Scientist: The target is a response regulator receiver domain-containing protein from Duganella, and the binder is a nanobody.

Target sequence: MASQLASRKILIVDDNVDSVDLIADLLSMYGHVTAKAYGGAGGIETAIDFQPDVMLVDLGMPEVTGYAVVKKLRQYPQMDDVVMVAYTAWDDATTRKQTSIAGFDEHLAKPADIERLLEVISLTRPKSPVI

Starting nanobody, our first baseline: EVQLQASGGGLVQAGGSLRLSCAASGSNSYILGMAWYRQSPGKERELVAKSILGLIKYADSVKGRFTISNDAAKNTVDLQMNSLKPEDTAVYYCNAVAVENRTNFEGVEYVWGQGTQVTVSS

Structure prediction before any mutation:
Amino acid sequence: MASQLASRKILIVDDNVDSVDLIADLLSMYGHVTAKAYGGAGGIETAIDFQPDVMLVDLGMPEVTGYAVVKKLRQYPQMDDVVMVAYTAWDDATTRKQTSIAGFDEHLAKPADIERLLEVISLTRPKSPVI
Amino acid sequence: EVQLQASGGGLVQAGGSLRLSCAASGSNSYILGMAWYRQSPGKERELVAKSILGLIKYADSVKGRFTISNDAAKNTVDLQMNSLKPEDTAVYYCNAVAVENRTNFEGVEYVWGQGTQVTVSS
């Protein structure tokens, strides 16, 4: 099976409308199914309804931050397999630690070119062995 | 600031053809892509055709009849509309996505042009 060509369900959560729309446009044109949310509260609601494979979540949204989105969604068992990607302008060691603690699986620095976006959305969560 | 000028609309009989053109001007931004949307009275605006970074997508209702093409020298996008049907009657809008940096898509902005009327008579 050609995994790099597999269609995935991608949710983009960011309060910057034009950035969300461009990422969604590009990923859709590469054959992925996309959903958009322009804020954290909408991101939580859409994630539950859409059931994405991968979420790209901005950290610095007003009112409901990307940290709050991930912390909330990780309370839902049906979100256990979702790859949560922090997509942020902040790429320092402190921020990378904070995103890991909050429940993000990956950290992607803004702005990313299309090659980096396609690479990140192909990720899957490692399965724990049954012990 | 990017500005879009749409042209080429008009009245045509069913089965006929029209060519719409959208020209982008102004701003230091780079145009990553351009698109055509349409809106009929009482309906939501819908995608007709989109071209971004050389990738092209058409609405199912227009596949095989409409062709989008870019002219980088003129900074324009055209929509060739063949085999027109009365249901293609709508106001057609062009849309562009511009960036300040093509390498990393910095400074993303979507811009809309004014509409141009297309009317297809039976």
């Amino acid at each position: 099976m050609a995994s790099q060509l597999a269609s995935r369900k991608i949710l983009i959560v960011d309060d910057n409308v034009d950035s969300v729309d461009l990422i969604a446009d590009l990923l859709s044109m590469y054959g992925h199914v996309t959903a958009k949310a322009y804020g954290g509260a909408g991101g939580i609601e859409t994630a539950i309804d859409f059931q994405p494979d991968v979420m790209l979540v901005d950290l610095g949204m007003p009112e409901v931050t990307g940290y709050a989105v991930v912390k909330k969604l990780r309370q839902y068992p049906q979100m256990d397999d979702v790859v949560m990607v922090a997509y942020t302008a902040w790429d320092d060691a402190t921020t990378r630690k904070q995103t890991s603690i909050a429940g993000f699986d990956e950290h992607l620095a803004k702005p990313a070119d299309i090659e980096r976006l396609l690479e990140v959305i192909s990720l899957t969560r490692p399965k724990s062995p049954v012990i | 600031e990017v500005q879009l000028q749409a042209s080429g609309g008009g009245l045509v009989q069913a089965g006929g053809s029209l060519r719409l053109s959208c020209a982008a001007s102004g701003s230091n931004s780079y145009i990553l892509g351009m698109a055509w949307y349409r809106q009929s009275p009482g309906k939501e605006r819908e995608l007709v055709a989109k071209s971004i970074l050389g990738l092209i997508k058409y609405a199912d209702s227009v596949k095989g009849r409409f062709t989008i093409s870019n002219d980088a020298a003129k900074n324009t996008v055209d929509l060739q509309m063949n085999s027109l049907k009365p249901e293609d009657t709508a106001v057609y809008y062009c849309n562009a996505v511009a960036v300040e940096n093509r390498t990393n898509f910095e400074g993303v902005e979507y811009v809309w042009g004014q509409g141009t009327q297309v009317t297809v008579s039976s």

What is the site like?

Colleague: It includes a helical stretch of the target from D18 to Y30, mixing acidic and hydrophobic side chains, and a loop from P111 to D113 that leads into I114. Numbering is sequential along each chain and follows no antibody scheme. All structures and outcomes here are computed predictions, untested by experiment.

Scientist: What happens with K to N at position 50 and I to W at position 56, in the nanobody's CDR2?

Colleague: That mutant is predicted to bind far worse. K50 forms a salt bridge with target D25 and rests against M29, which the binder's I56 only grazes. The mutant has no reliable pose, so losing the charge pair is only a plausible cause.

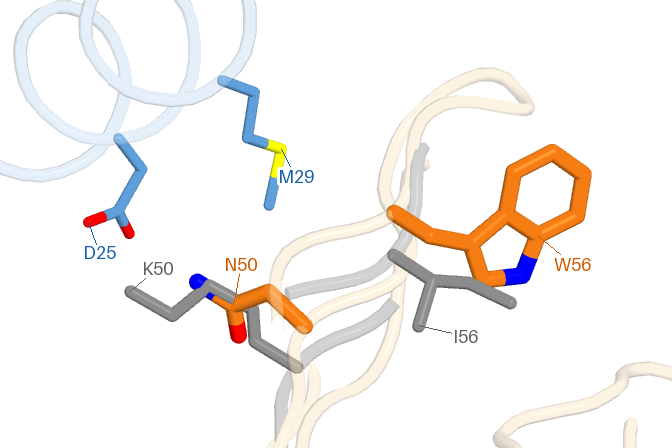
K to N at position 50 and I to W at position 56, with old side chains gray, new ones orange, and target D25 and M29 blue. Throughout, dashed lines are the polar contacts of just the one model drawn; the description keeps to bonds found in a majority of the models.

Scientist: And K to H at position 50, with V to P at position 108?

Colleague: A large predicted loss. V108, in CDR3, lies against target D18 and L22. Proline could distort that loop, and a mostly neutral histidine would replace lysine's charge poorly, though the new contacts are uncertain.

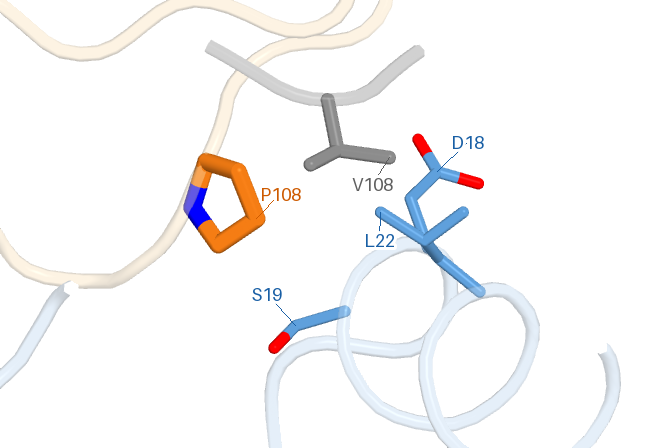
V to P at position 108, beside target D18, S19 and L22.

Scientist: What about K to R at position 50 and Y to M at position 110?

Colleague: It comes out far behind in the prediction. Y110, in CDR3, covers target D18, D21 and L22 and hydrogen-bonds to D25. Arginine keeps the positive charge, so I suspect its different shape or the missing ring, but there is no dependable structure to consult.

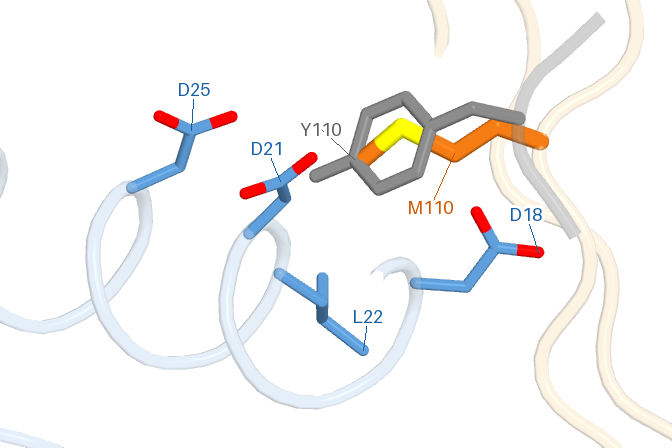
Y to M at position 110, with target D18, D21, L22 and D25.

Scientist: Take F to Y at position 105 and V to N at position 108.

Colleague: The predicted effect is strongly negative. F105, in CDR3, nestles among target L22, L26, D113 and I114. Both mutations bring polar groups to positions touching L22, which may be costly to bury; the mutant's placement is unresolved.

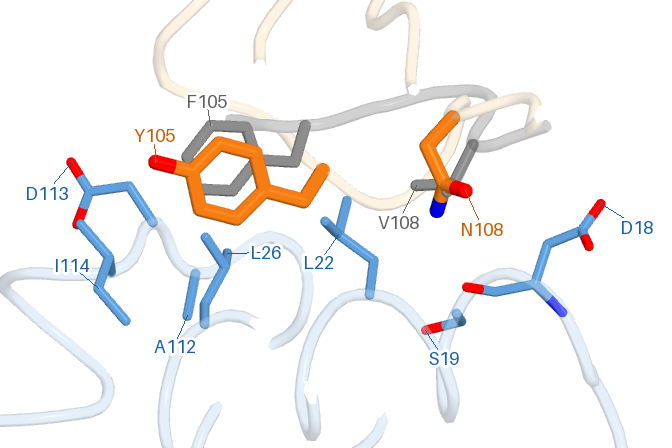
F to Y at position 105 and V to N at position 108, near target D18, L22, L26 and I114.

Scientist: How does L to F at position 55 fare with V to P at position 108?

Colleague: It underperforms badly in silico. L55, in CDR2, leans on target M29 and Y30, and where phenylalanine would sit is unclear. Both mutants containing this proline fall far behind, but neither isolates it.

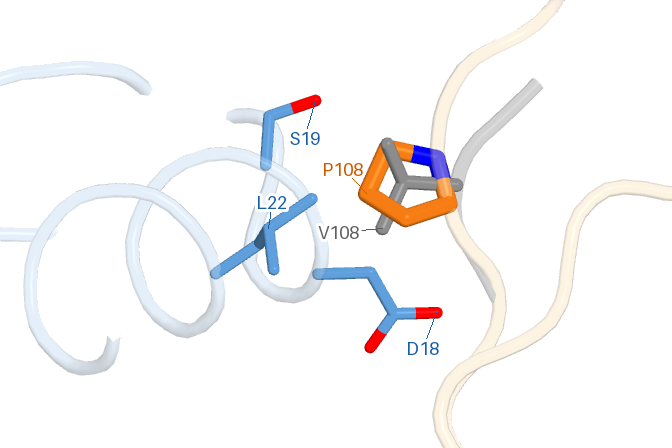
V to P at position 108, overlaid on the baseline's pose beside target D18, S19 and L22.

Scientist: And L to Q at position 32, with N to L at position 104?

Colleague: This one is predicted to bind worse. L32, in CDR1, touches target L22, while N104, in CDR3, meets target P111. Glutamine may suit a hydrophobic neighbour less well, though no trustworthy pose supports that.

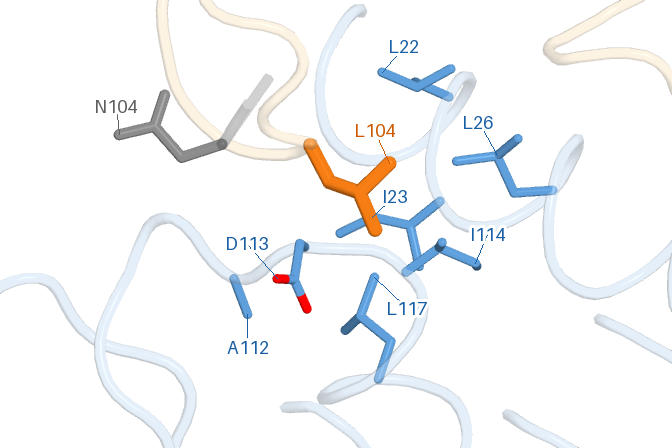
N to L at position 104, overlaid on the baseline's pose with target L22, A112, D113 and I114.

Scientist: What of I to V at position 52 and V to W at position 97?

Colleague: The predicted loss is large. I52, in CDR2, contacts target D25 and M29, and V97, in CDR3, contacts target L22. Shrinking one might leave a gap and enlarging the other might crowd the helix, but the mutant cannot be placed reliably.

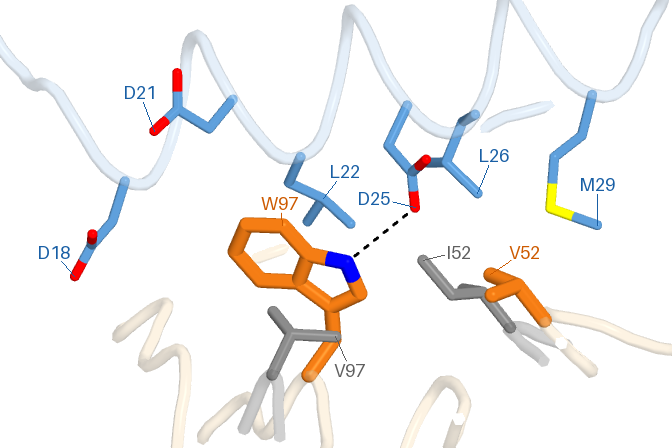
V to W at position 97 and I to V at position 52, with target L22, D25 and M29.

Scientist: Consider L to G at position 32 and I to V at position 56.

Colleague: It comes out behind in the prediction. Glycine removes a side chain that touches target L22 and may loosen CDR1. With the new arrangement uncertain, that remains a guess.

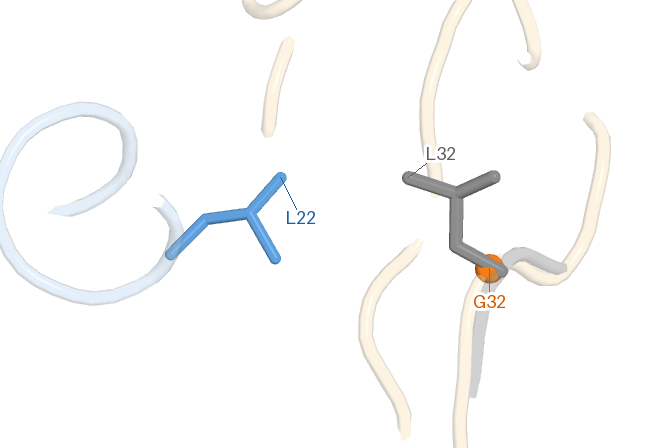
L to G at position 32, beside target L22.

Scientist: And K to V at position 50 plus L to R at position 55?

Colleague: Predicted binding is much worse, so the starting sequence remains the baseline. No clear pose emerges, but valine cannot form a salt bridge with target D25, and arginine puts a charge where leucine meets target M29 and Y30.

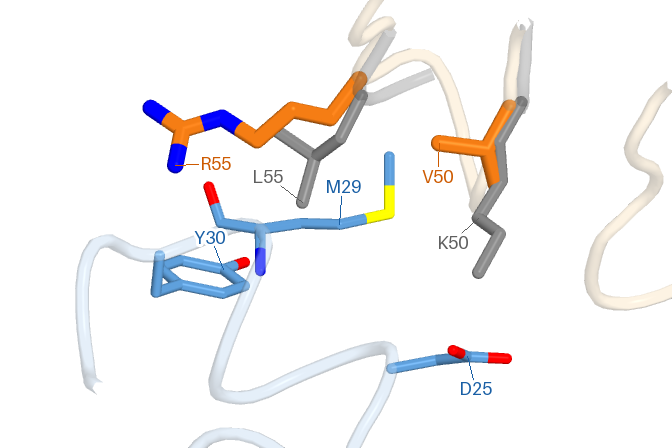
L to R at position 55 and K to V at position 50, overlaid on the baseline's pose with target D25, M29 and Y30.

Scientist: What about N to T at position 104 and F to L at position 105?

Colleague: A predicted gain, and this becomes the baseline. L105 keeps target L22 and I114, trades L26 and D113 for I23, and forms a backbone-to-backbone hydrogen bond with A112. T104 only skims the target loop, while binder E106 now rests on P111. The smaller leucine may let the backbones approach, though either mutation could be responsible.

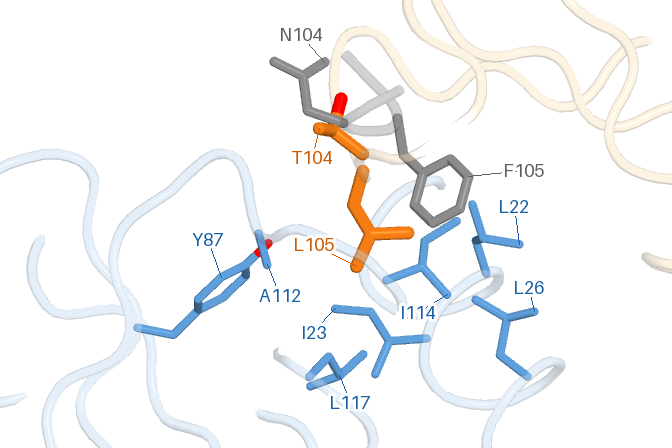
F to L at position 105 and N to T at position 104, with target L22, I23, A112 and I114.

Scientist: How about I to L at position 52 and T to N at position 103?

Colleague: It outperforms the baseline in silico, and both mutations carry forward. In the baseline, I52 rests only on target D25; L52 also reaches L22, L26 and M29. Binder L53 gains target L26, while binder L32 eases off L22. Position 103 keeps its backbone hydrogen bond with target I114. Leucine's different branching may fit the helix better, but its effect is not isolated.

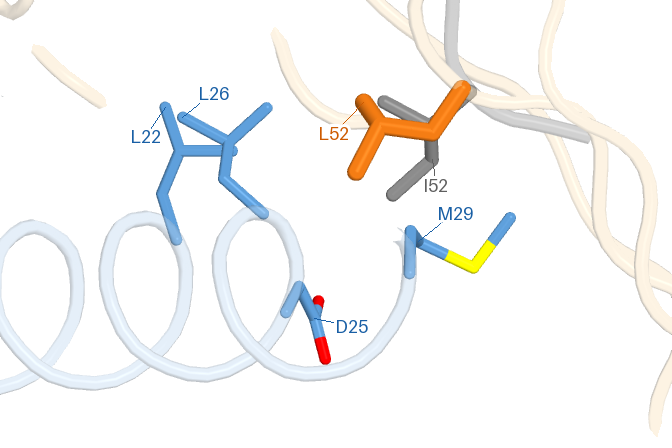
I to L at position 52, with target L22, D25, L26 and M29.

Scientist: And I to M at position 56, with V to S at position 108?

Colleague: That is a large predicted loss. V108 lies against target D18, S19 and L22; serine still touches L22 but hydrogen-bonds to the backbone of the other two. Position 56 still only brushes target M29. Binder L32 regains L22, and L53 loses L26. The new hydrogen bonds apparently do not repay the lost packing.

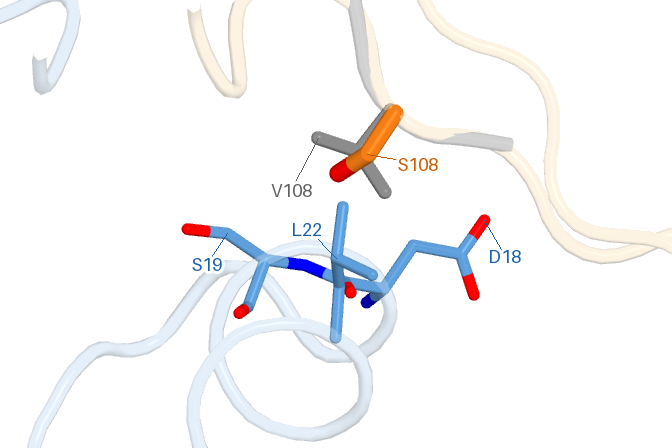
V to S at position 108, beside target D18, S19 and L22.

Scientist: What comes of N to V at position 103 and T to Y at position 104?

Colleague: The predicted effect is negative. The backbone bond to target I114 survives, Y104 sits against target P111, A112 and D113 where threonine makes only light contact, and binder L105 adds target L26. These contacts do not explain the loss.

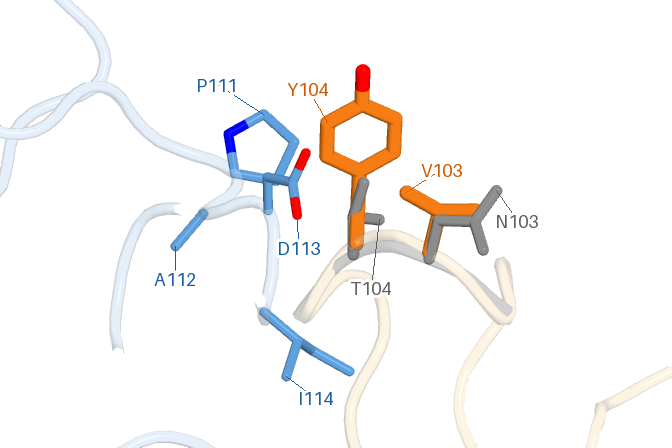
T to Y at position 104 and N to V at position 103, along target P111 to I114.

Scientist: Take A to S at position 98 and E to K at position 109, both in CDR3.

Colleague: This mutant comes out ahead in the prediction and becomes the baseline. Position 98 has no lasting target contact, and position 109 only grazes target D18, before and after. The contacts offer no explanation, though swapping negative charge for positive near an acidic helix could help at a distance.

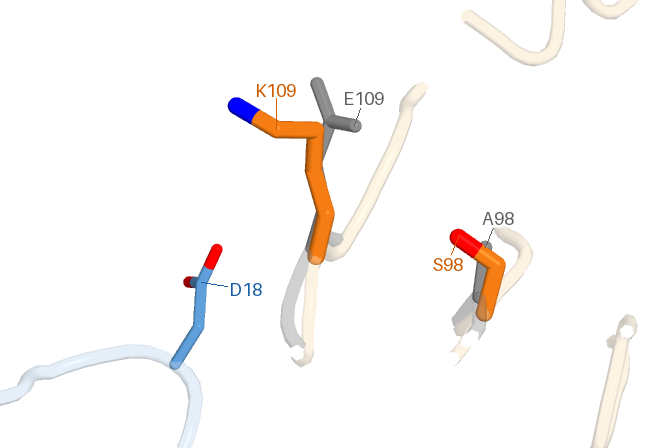
E to K at position 109 and A to S at position 98, with target D18.

Scientist: And I to V at position 56 with Y to D at position 110?

Colleague: It is predicted to bind far worse. Aspartate gives up tyrosine's packing and hydrogen bonds along the helix and sits near target D18, which probably repels it. Position 56 stays marginal, and binder K57 loses its contact with target M29.

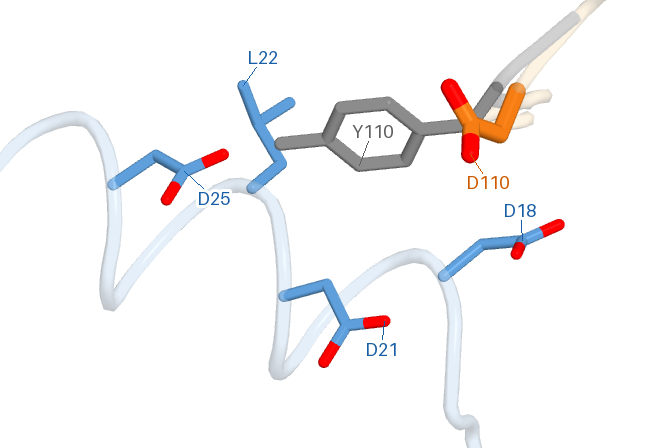
Y to D at position 110, with target D18, D21, L22 and D25.

Scientist: What about I to L at position 56 with Y to N at position 110?

Colleague: It underperforms by a wide margin in silico. N110 hydrogen-bonds to target D18 but loses tyrosine's other contacts. L56 hardly meets target M29, and binder K57 again slips off it. Asparagine is neutral, so repulsion alone seems unable to account for the losses involving position 110.

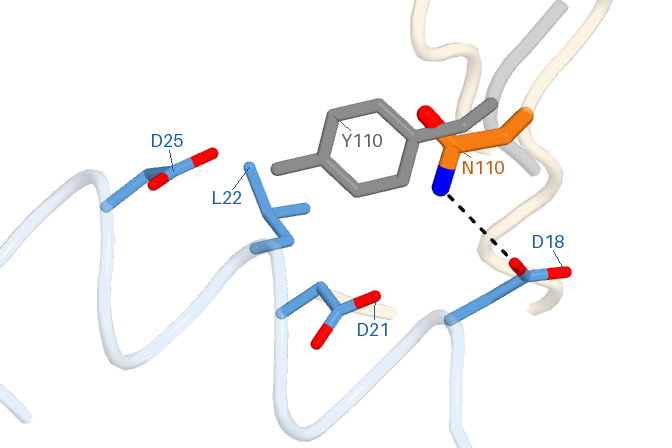
Y to N at position 110, with target D18, D21, L22 and D25.

Scientist: And L to Y at position 32 with Y to F at position 110?

Colleague: A predicted loss, though smaller than the previous two. F110 keeps the packing on target D18, D21 and L22 and the backbone bond to D18, but loses hydrogen bonds to D25 and the backbone of D21 and L22. Y32 presses on target I114, which leucine only brushes, while binder L53 and K57 lose target L26 and M29. Both ring and hydroxyl seem useful at position 110, although the other mutation may share the blame.

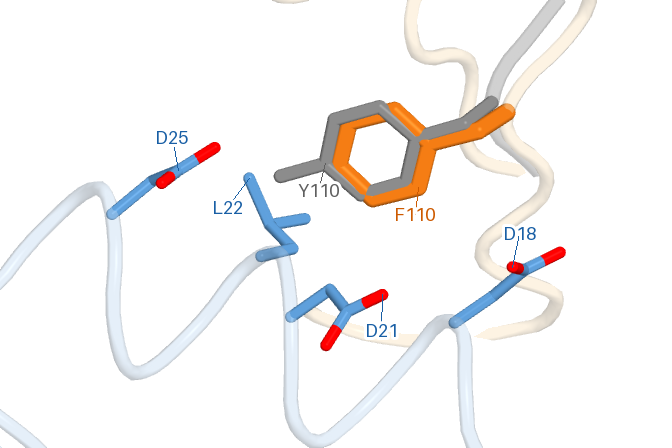
Y to F at position 110, with target D18, D21, L22 and D25.

Scientist: Which design is best overall?

Colleague: The current baseline, which is predicted to bind far better than the start. Its new residues are L52, S98, N103, T104, L105 and K109.

Final sequence: EVQLQASGGGLVQAGGSLRLSCAASGSNSYILGMAWYRQSPGKERELVAKSLLGLIKYADSVKGRFTISNDAAKNTVDLQMNSLKPEDTAVYYCNAVSVENRNTLEGVKYVWGQGTQVTVSS

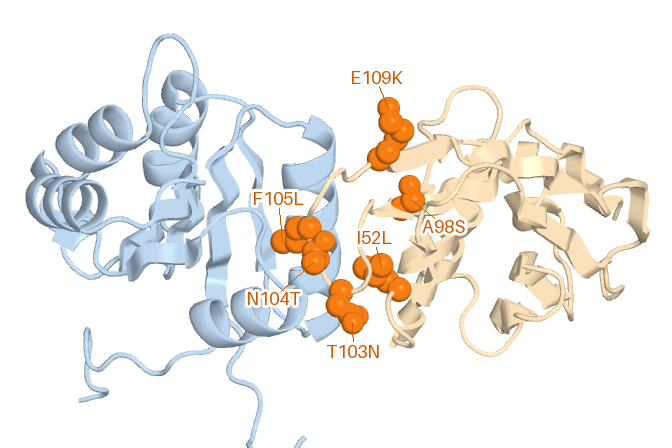
The whole final complex, with the target pale blue, the binder pale orange, and side chains that differ from the start as orange spheres.

Scientist: So what does this target want from a binder?

Colleague: The predictions favor aliphatic side chains over its hydrophobic patch. Binder L52, V97, L105 and V108 surround target L22, with L105 also reaching I23, I114 and L117. Binder L53 and L55 extend the cover to target L26, M29 and Y30.

For target D25, they favor lysine at binder position 50 for a salt bridge, and tyrosine at 110, which combines hydrogen bonding with a ring against the helix. Binder positions 103 and 105 hold target I114 and A112 backbone to backbone, and positive charge at binder position 109 may help.

They disfavor mutants that replace K50 or Y110, put proline or a polar residue at 108, or add bulk at 55 or 97. Every mutant carries two mutations, so these preferences for single positions remain inferences, and extra contacts alone do not guarantee a predicted gain.